The target was methenyltetrahydrofolate cyclohydrolase from Gammaproteobacteria.

Target sequence: MDWHGIQKEVRYLHRELWRKRHSLCPYAGDNPLRLLEPQTIARVLDVQYQELGNLGEQVFSLRGKKFAVAGLVDRQAGRIAVSDGYSDKVKRFTAGHEFGHWVLHPNEVIHRDRPIDGSWLNMPKPAFEKEADFFSACLLLPDNLLKQHFRVRFQTDSRLVFNETAAFHVCSQRAKELVTAQAGSLERELAVARCRSFGGTHFDSLADTFRVSDTAMARRIKELGLIEWP

Starting nanobody, numbered sequentially along the chain: EVQLVESGGGQVETGGSLRLSCQASGSVSDISITAWFRQRPGKEREFVATILSYSGRTTYGSSVKGRFTISRDNAKSTVYLQMNSLKPEDTAVYYCYARAQLKQSWGQGTQVTVSS

Here is the predicted structure of the unmutated complex.
Amino acid sequence: MDWHGIQKEVRYLHRELWRKRHSLCPYAGDNPLRLLEPQTIARVLDVQYQELGNLGEQVFSLRGKKFAVAGLVDRQAGRIAVSDGYSDKVKRFTAGHEFGHWVLHPNEVIHRDRPIDGSWLNMPKPAFEKEADFFSACLLLPDNLLKQHFRVRFQTDSRLVFNETAAFHVCSQRAKELVTAQAGSLERELAVARCRSFGGTHFDSLADTFRVSDTAMARRIKELGLIEWP
Amino acid sequence: EVQLVESGGGQVETGGSLRLSCQASGSVSDISITAWFRQRPGKEREFVATILSYSGRTTYGSSVKGRFTISRDNAKSTVYLQMNSLKPEDTAVYYCYARAQLKQSWGQGTQVTVSS
Repeated sequence: MDWHGIQKEVRYLHRELWRKRHSLCPYAGDNPLRLLEPQTIARVLDVQYQELGNLGEQVFSLRGKKFAVAGLVDRQAGRIAVSDGYSDKVKRFTAGHEFGHWVLHPNEVIHRDRPIDGSWLNMPKPAFEKEADFFSACLLLPDNLLKQHFRVRFQTDSRLVFNETAAFHVCSQRAKELVTAQAGSLERELAVARCRSFGGTHFDSLADTFRVSDTAMARRIKELGLIEWP
Repeated sequence: EVQLVESGGGQVETGGSLRLSCQASGSVSDISITAWFRQRPGKEREFVATILSYSGRTTYGSSVKGRFTISRDNAKSTVYLQMNSLKPEDTAVYYCYARAQLKQSWGQGTQVTVSS
């Protein structure tokens, strides 16, 4: 799959959000993260956005678990809706997923989704759902913004070299476990996504700052190669 | 802005073939998605085929899968719909669709008529 085209669509959207920021969100100031609200994004896309208590009785089954409808695209009505029965982080990522369908998948005239938390690990799904997930991740976790916040927190010019000292500062209780974590696992990225202090400095975690799940942030950190294994 | 002009429609007998062309002009380098839709008599516009600019991934409506092929020539800014094994129920106005810079564009449509 070629992800470059999806990143290009998201960059157009980020540019439009920034260009129109003063009319869209007069109190955003210099903080571009404040522009990444579903209602604001919907205005740029010229689509109606709603958060509703009930999106219908359709039930999704996945690995024997049942999920209610959490997201909806309705092109005939010009509308995207998400269930307000989920956490802020799930609602935001689900909304980004539906915006992905809106931008990328014109053949999906009416489409319903389960709650989307940004975790793709070990989950088979159709290619168009993977595309919508990636769109949401890129939309909510802009690479330049994430790198900026990462480098300030972890006091680095580029990547965090995950040696014993870094592991101790990230999570002293699990430092040995993290240093010996299996290559290809998400353990170090999850620890970094949740990290609230490093090198004597305290801060909100990256996951909380971007208002996404720990797993979504961890996967984005891995996608961008921000952690180097010694 | 992107402008789309379809061509290649016409009359053909059942079992025949046609190739539709959709030529794009304007901001063509910004096109992310090109698609074909059709509107059969008395029906709403329906999806036929999609090609994604960034991956080349194609998707087809169930009624045309295996018979129609969407393809793209980037040098000519043209998207094609090769229609084989045509049936009377394929009679419709066929519309080219594109998305560029978050905006949708539609062509004027080209008539395809499949006779018994």

All structures and binding effects described here were computed, not measured.

## Variant 1: position 55

Arginine went in place of the binder's Ser55, a CDR2 residue that only grazed target Asp2. Predicted affinity fell, and the starting design remained the baseline. The variant could not be placed reliably on the target, so no contacts explain the loss.

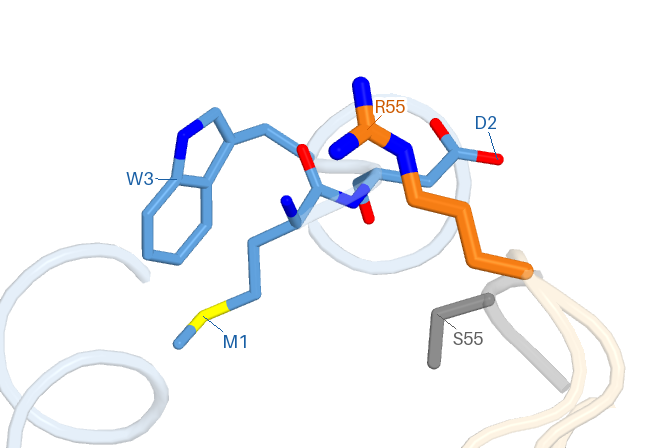
Arginine (orange) in place of Ser55 (gray), overlaid on the baseline pose, with target Met1, Asp2 and Trp3 in blue. These views use one predicted model apiece and draw its polar contacts as dashes; a bond that most other predictions lack is treated as absent in the text.

## Variant 2: position 97

This variant had leucine in place of Tyr97, a CDR3 residue resting against target Pro106. The mutation was predicted to be tolerated, with no clear gain, and was not kept. Leucine still met the proline, suggesting that this contact did not require an aromatic ring.

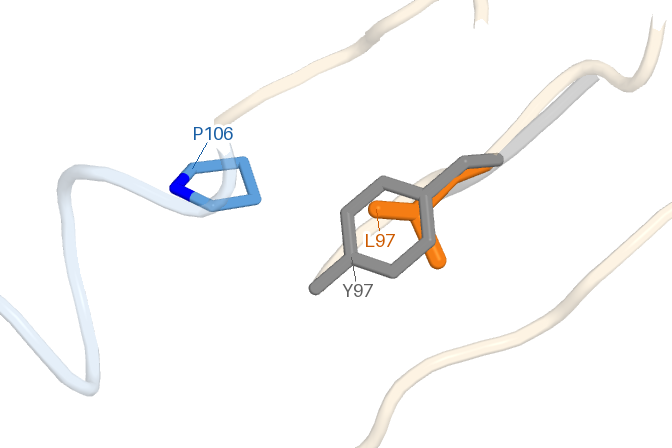
Leucine in place of Tyr97, with target Pro106.

## Variant 3: position 33

In CDR1, asparagine went in place of Ile33, which lay against target Leu104 and Pro106. The modelled interaction got much stronger, and this became the baseline.

Asn33 kept the proline contact and hydrogen-bonded to the backbone of target Val103. Elsewhere in the binder, Ala35 gained contact with the proline, while Ser29 and Ser32 lost hydrogen bonds. A compact amide probably suited this spot because it could satisfy a backbone polar group, which isoleucine cannot.

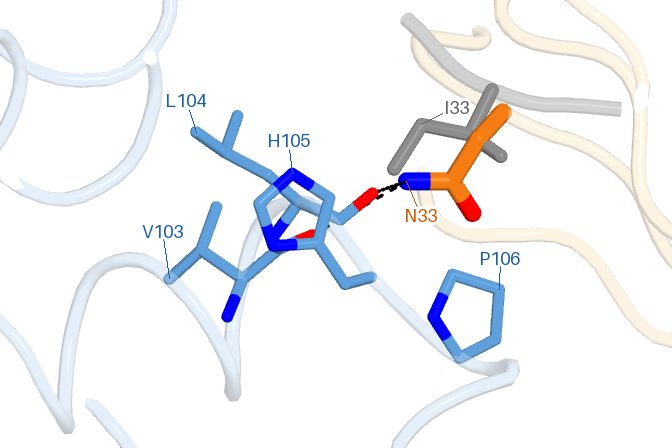
Asparagine in place of Ile33, with target Val103, Leu104, His105 and Pro106.

## Variant 4: position 97

Phenylalanine was tried in place of the binder's Tyr97, which still touched target Pro106. The variant scored below the baseline and was dropped. The proline contact survived, leaving the result unexplained. The missing hydroxyl is not a sufficient reason, since leucine also lacked it and was tolerated, although on an earlier baseline.

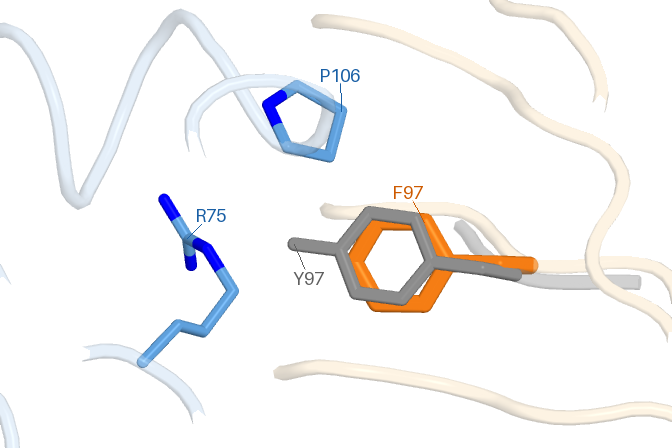
Phenylalanine in place of Tyr97, with target Arg75 and Pro106.

## Variant 5: position 30

Arginine went in place of Asp30, a CDR1 residue hydrogen-bonded to target Tyr12. Predicted affinity fell sharply, so aspartate stayed.

Arg30 lay against the tyrosine without that bond. Binder Ser32 also lost contact with target Glu9, and binder Arg99 lost its bond to the target's Val103 backbone. The longer, oppositely charged side chain may have unsettled its neighbours.

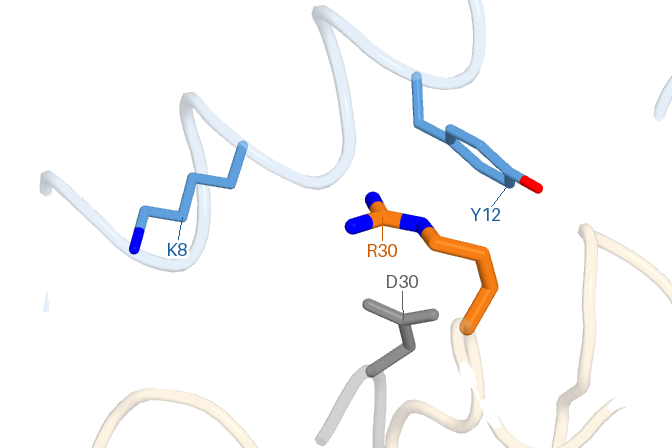
Arginine in place of Asp30, with target Lys8 and Tyr12.

## Variant 6: position 52

In CDR2, arginine was put in place of Leu52, which had only marginal contact with target Leu104 and Glu131. The mutation was predicted to be advantageous and joined Asn33 in the baseline.

Arg52 formed salt bridges with target Asp2 and Glu9. Binder Ser32 regained its hydrogen bond to that glutamate, while binder Ala35 left target Pro106. A long, positive side chain probably made use of acidic groups that leucine could not engage.

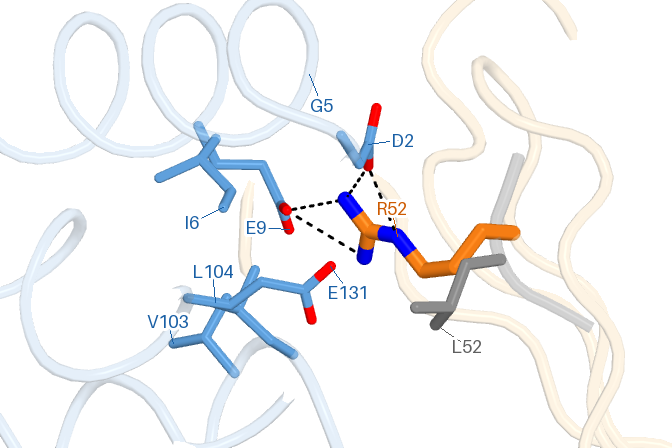
Arginine in place of Leu52, with target residues including Asp2, Glu9, Leu104 and Glu131.

## Variant 7: position 99

Leucine went in place of CDR3's Arg99, which touched target Val103, hydrogen-bonded to the target backbone at Trp102 and Val103, and sat near the similarly charged target Arg75. Predicted affinity was essentially unchanged, and arginine was retained.

Leu99 kept only the valine contact, which binder Leu102 now shared, and binder Asn33 lost a backbone bond to target Leu104. Relief of charge repulsion may have offset the lost hydrogen bonds.

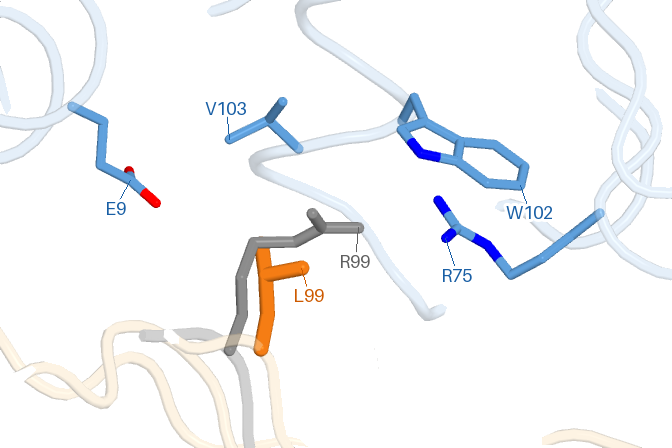
Leucine in place of Arg99, with target Glu9, Arg75, Trp102 and Val103.

## Variant 8: position 57

This variant carried lysine in place of Arg57, the CDR2 residue salt-bridged to target Glu131. It was predicted to bind worse and was set aside.

Lys57 found no lasting partner, and binder Arg52 switched from target Asp2 and Glu9 to Glu131 and His105. Positive charge alone was apparently insufficient, perhaps because the bridge depended on arginine's reach and broad guanidinium group.

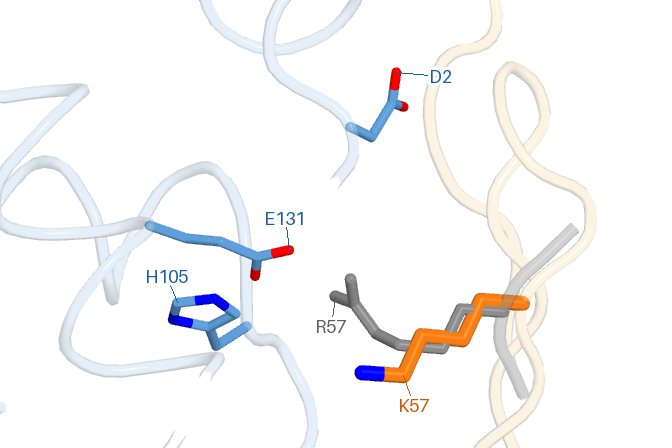
Lysine in place of Arg57, with target Asp2, His105 and Glu131.

## Variant 9: position 32

Methionine was tried in place of CDR1's Ser32, which touched and hydrogen-bonded to target Glu9. The modelled interaction got much weaker, and serine stayed.

Met32 contacted target Glu9, Val103 and Leu104, but the serine's hydrogen bond was gone, and binder Asn33, Arg52 and Arg99 each lost a polar interaction. Despite some new contacts elsewhere, the extra bulk probably disrupted a closely fitted polar network.

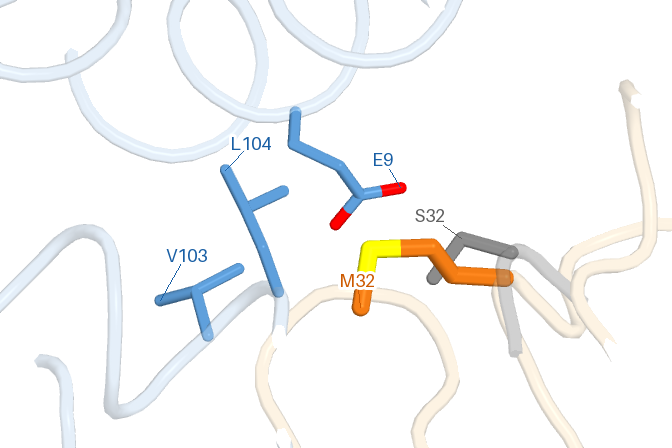
Methionine in place of Ser32, with target Glu9, Val103 and Leu104.

## Variant 10: position 104

In CDR3, tryptophan went in place of Gln104, which scarcely reached target Arg75 and Trp102. Predicted affinity rose, and the mutation was carried forward with Asn33 and Arg52.

The new tryptophan lay against target Trp102 and Pro106 and hydrogen-bonded to the former's backbone. Binder Ala35 and Phe37 gained contacts with target Pro106 and Val109, respectively, while binder Arg52 traded its bridge to target Glu9 for a backbone bond to target Leu104. The large indole likely covered surface that glutamine had left unused.

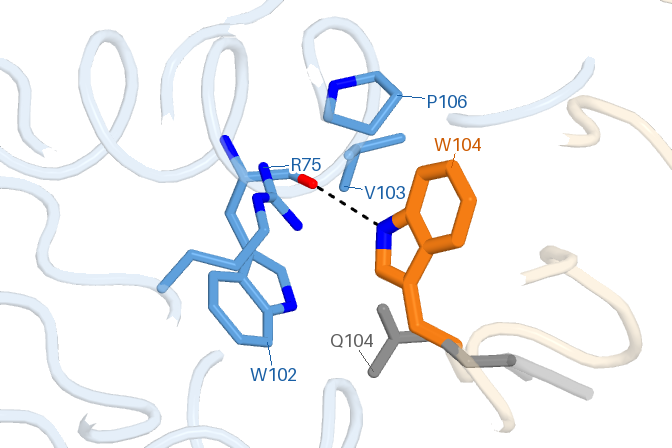
Tryptophan in place of Gln104, with target Arg75, Trp102, Val103 and Pro106.

## Variant 11: position 54

Histidine was put in place of Tyr54, a CDR2 residue lying on target Gly5 and Lys8. The variant scored about level with the baseline and was not adopted. His54 touched target His4 and Gly5 and hydrogen-bonded to target Asp2 and the Gly5 backbone. These polar contacts may have roughly replaced what the larger ring provided.

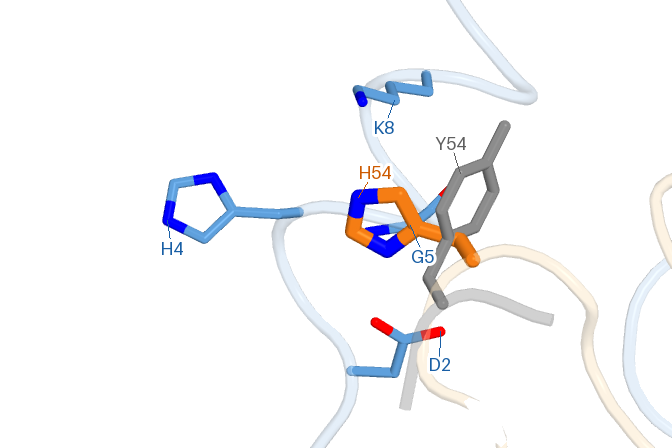
Histidine in place of Tyr54, with target Asp2, His4, Gly5 and Lys8.

## Variant 12: position 102

Glutamate went in place of CDR3's Leu102, which nestled against Tyr12, Leu13 and Glu16 on a target helix. The mutation was predicted to be severely damaging and was discarded. No dependable pose emerged, but a carboxylate would plausibly be a poor match for a partly hydrophobic patch that already held a negative charge.

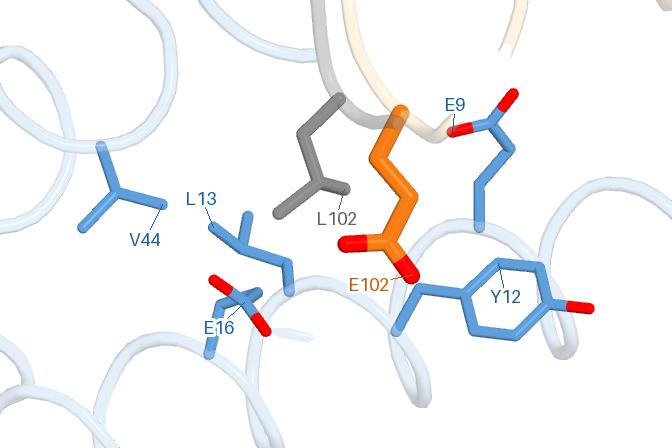
Glutamate in place of Leu102, overlaid on the baseline pose, with target Glu9, Tyr12, Leu13, Glu16 and Val44.

## Variant 13: position 52

Phenylalanine was tried in place of the binder's Arg52, which by now bridged to target Glu131 and hydrogen-bonded to the target's Leu104 backbone. The modelled interaction got weaker, so arginine stayed.

Phe52 touched target Asp2, Gly5 and Leu104, and binder Ser32 lost its bond to target Glu9. As with the original leucine, a nonpolar side chain seemed a poorer fit for these acidic surroundings.

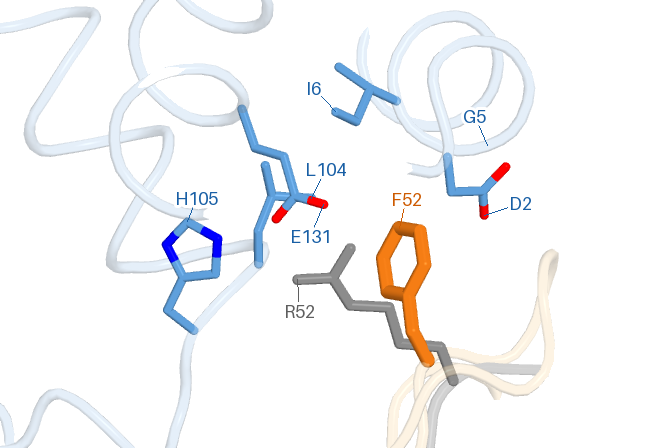
Phenylalanine in place of Arg52, with target residues including Asp2, Gly5, Leu104 and Glu131.

## Variant 14: position 33

Arginine went in place of the binder's Asn33, which in this baseline touched target Pro106 and hydrogen-bonded to the target's Leu104 backbone. The variant was predicted to bind worse and was not kept.

Arg33 preserved the backbone bond and added a salt bridge to target Glu9, but left the proline. Binder Arg52 also lost its own bond to that backbone, suggesting that the longer side chain interfered with a neighbour.

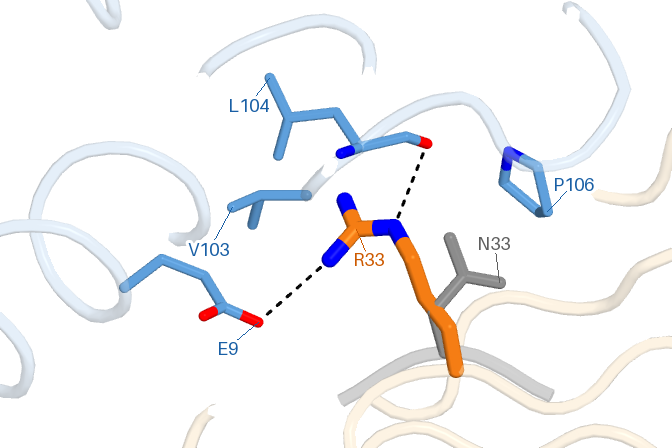
Arginine in place of Asn33, with target Glu9, Val103, Leu104 and Pro106.

## Variant 15: position 102

This variant had histidine in place of the binder's Leu102, which contacted target Tyr12, Leu13 and Glu16. It scored below the baseline, and leucine remained.

His102 still met the tyrosine and hydrogen-bonded to target Glu9, but no longer reached the other two residues. Together with the glutamate result, this suggested that nonpolar packing mattered more here than an added hydrogen bond.

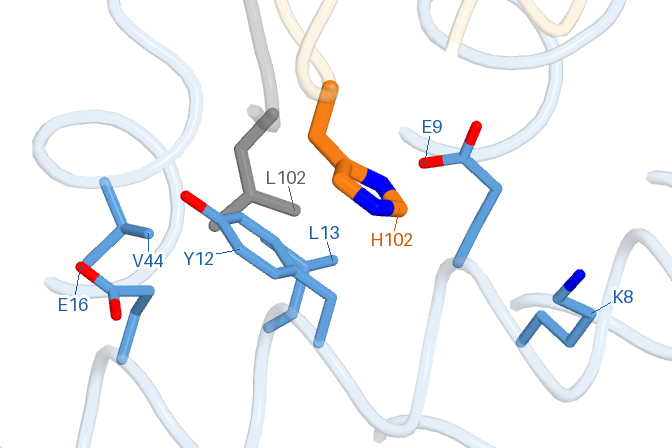
Histidine in place of Leu102, with target residues including Glu9, Tyr12, Leu13 and Glu16.

## Variant 16: position 33

Lysine was put in place of the binder's Asn33, the partner of target Pro106 and the Leu104 backbone. Predicted affinity fell steeply, and the baseline stood.

Lys33 bridged to target Glu9 and touched target Leu104, but lost both the proline contact and the backbone bond. Binder Arg52 again lost its backbone bond too. Arg33 had kept one of those two bonds, which may explain its smaller penalty.

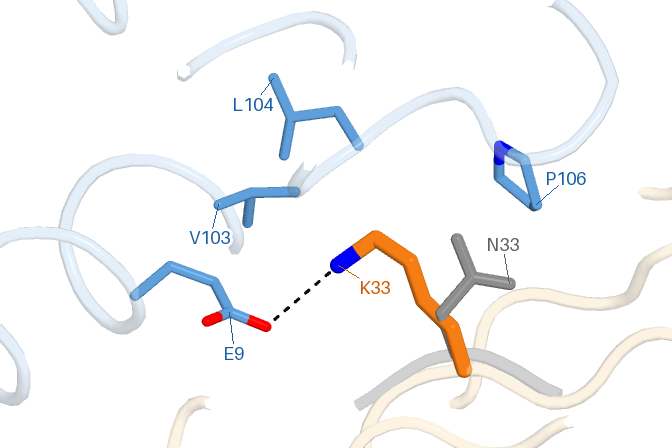
Lysine in place of Asn33, with target Glu9, Val103, Leu104 and Pro106.

## The resulting design

The best design combined asparagine in place of Ile33, arginine in place of Leu52 and tryptophan in place of Gln104. It was predicted to bind far better than the starting nanobody, with a confidently modelled interface.

Final sequence: EVQLVESGGGQVETGGSLRLSCQASGSVSDISNTAWFRQRPGKEREFVATIRSYSGRTTYGSSVKGRFTISRDNAKSTVYLQMNSLKPEDTAVYYCYARAQLKWSWGQGTQVTVSS

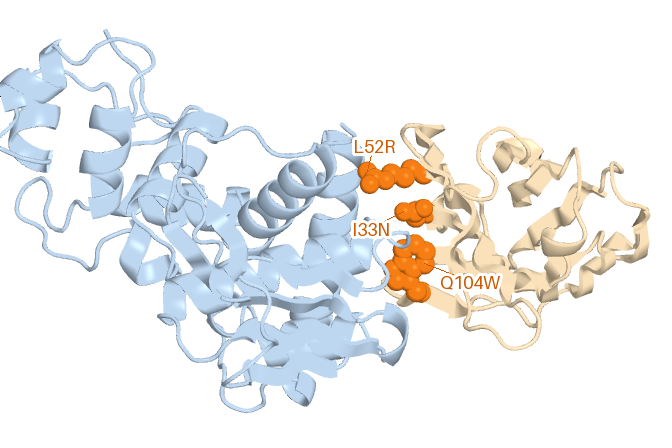
The final complex, with the target pale blue, the binder pale orange and the mutated side chains as orange spheres.

## What the predictions favored

Along the target's Trp102 to Pro106 stretch, the predictions favored side chains that combined a backbone hydrogen bond with packing against the proline: a compact asparagine at binder position 33 and a broad tryptophan at 104. Near target Glu131, they favored arginine at binder positions 52 and 57. Against the helix bearing target Glu9 and Tyr12, they preferred the binder's small, polar Asp30 and Ser32 and its hydrophobic Leu102.

Binder positions 54 and 99 each tolerated a different chemistry, while 97 accepted leucine but not phenylalanine. The changes to avoid, by prediction, were bulk at 32, long positive side chains at 33, arginine at 30 or 55, nonpolar residues at 52, lysine at 57 and polar residues at 102. A new salt bridge or hydrogen bond was not enough in itself when existing contacts were lost along the way.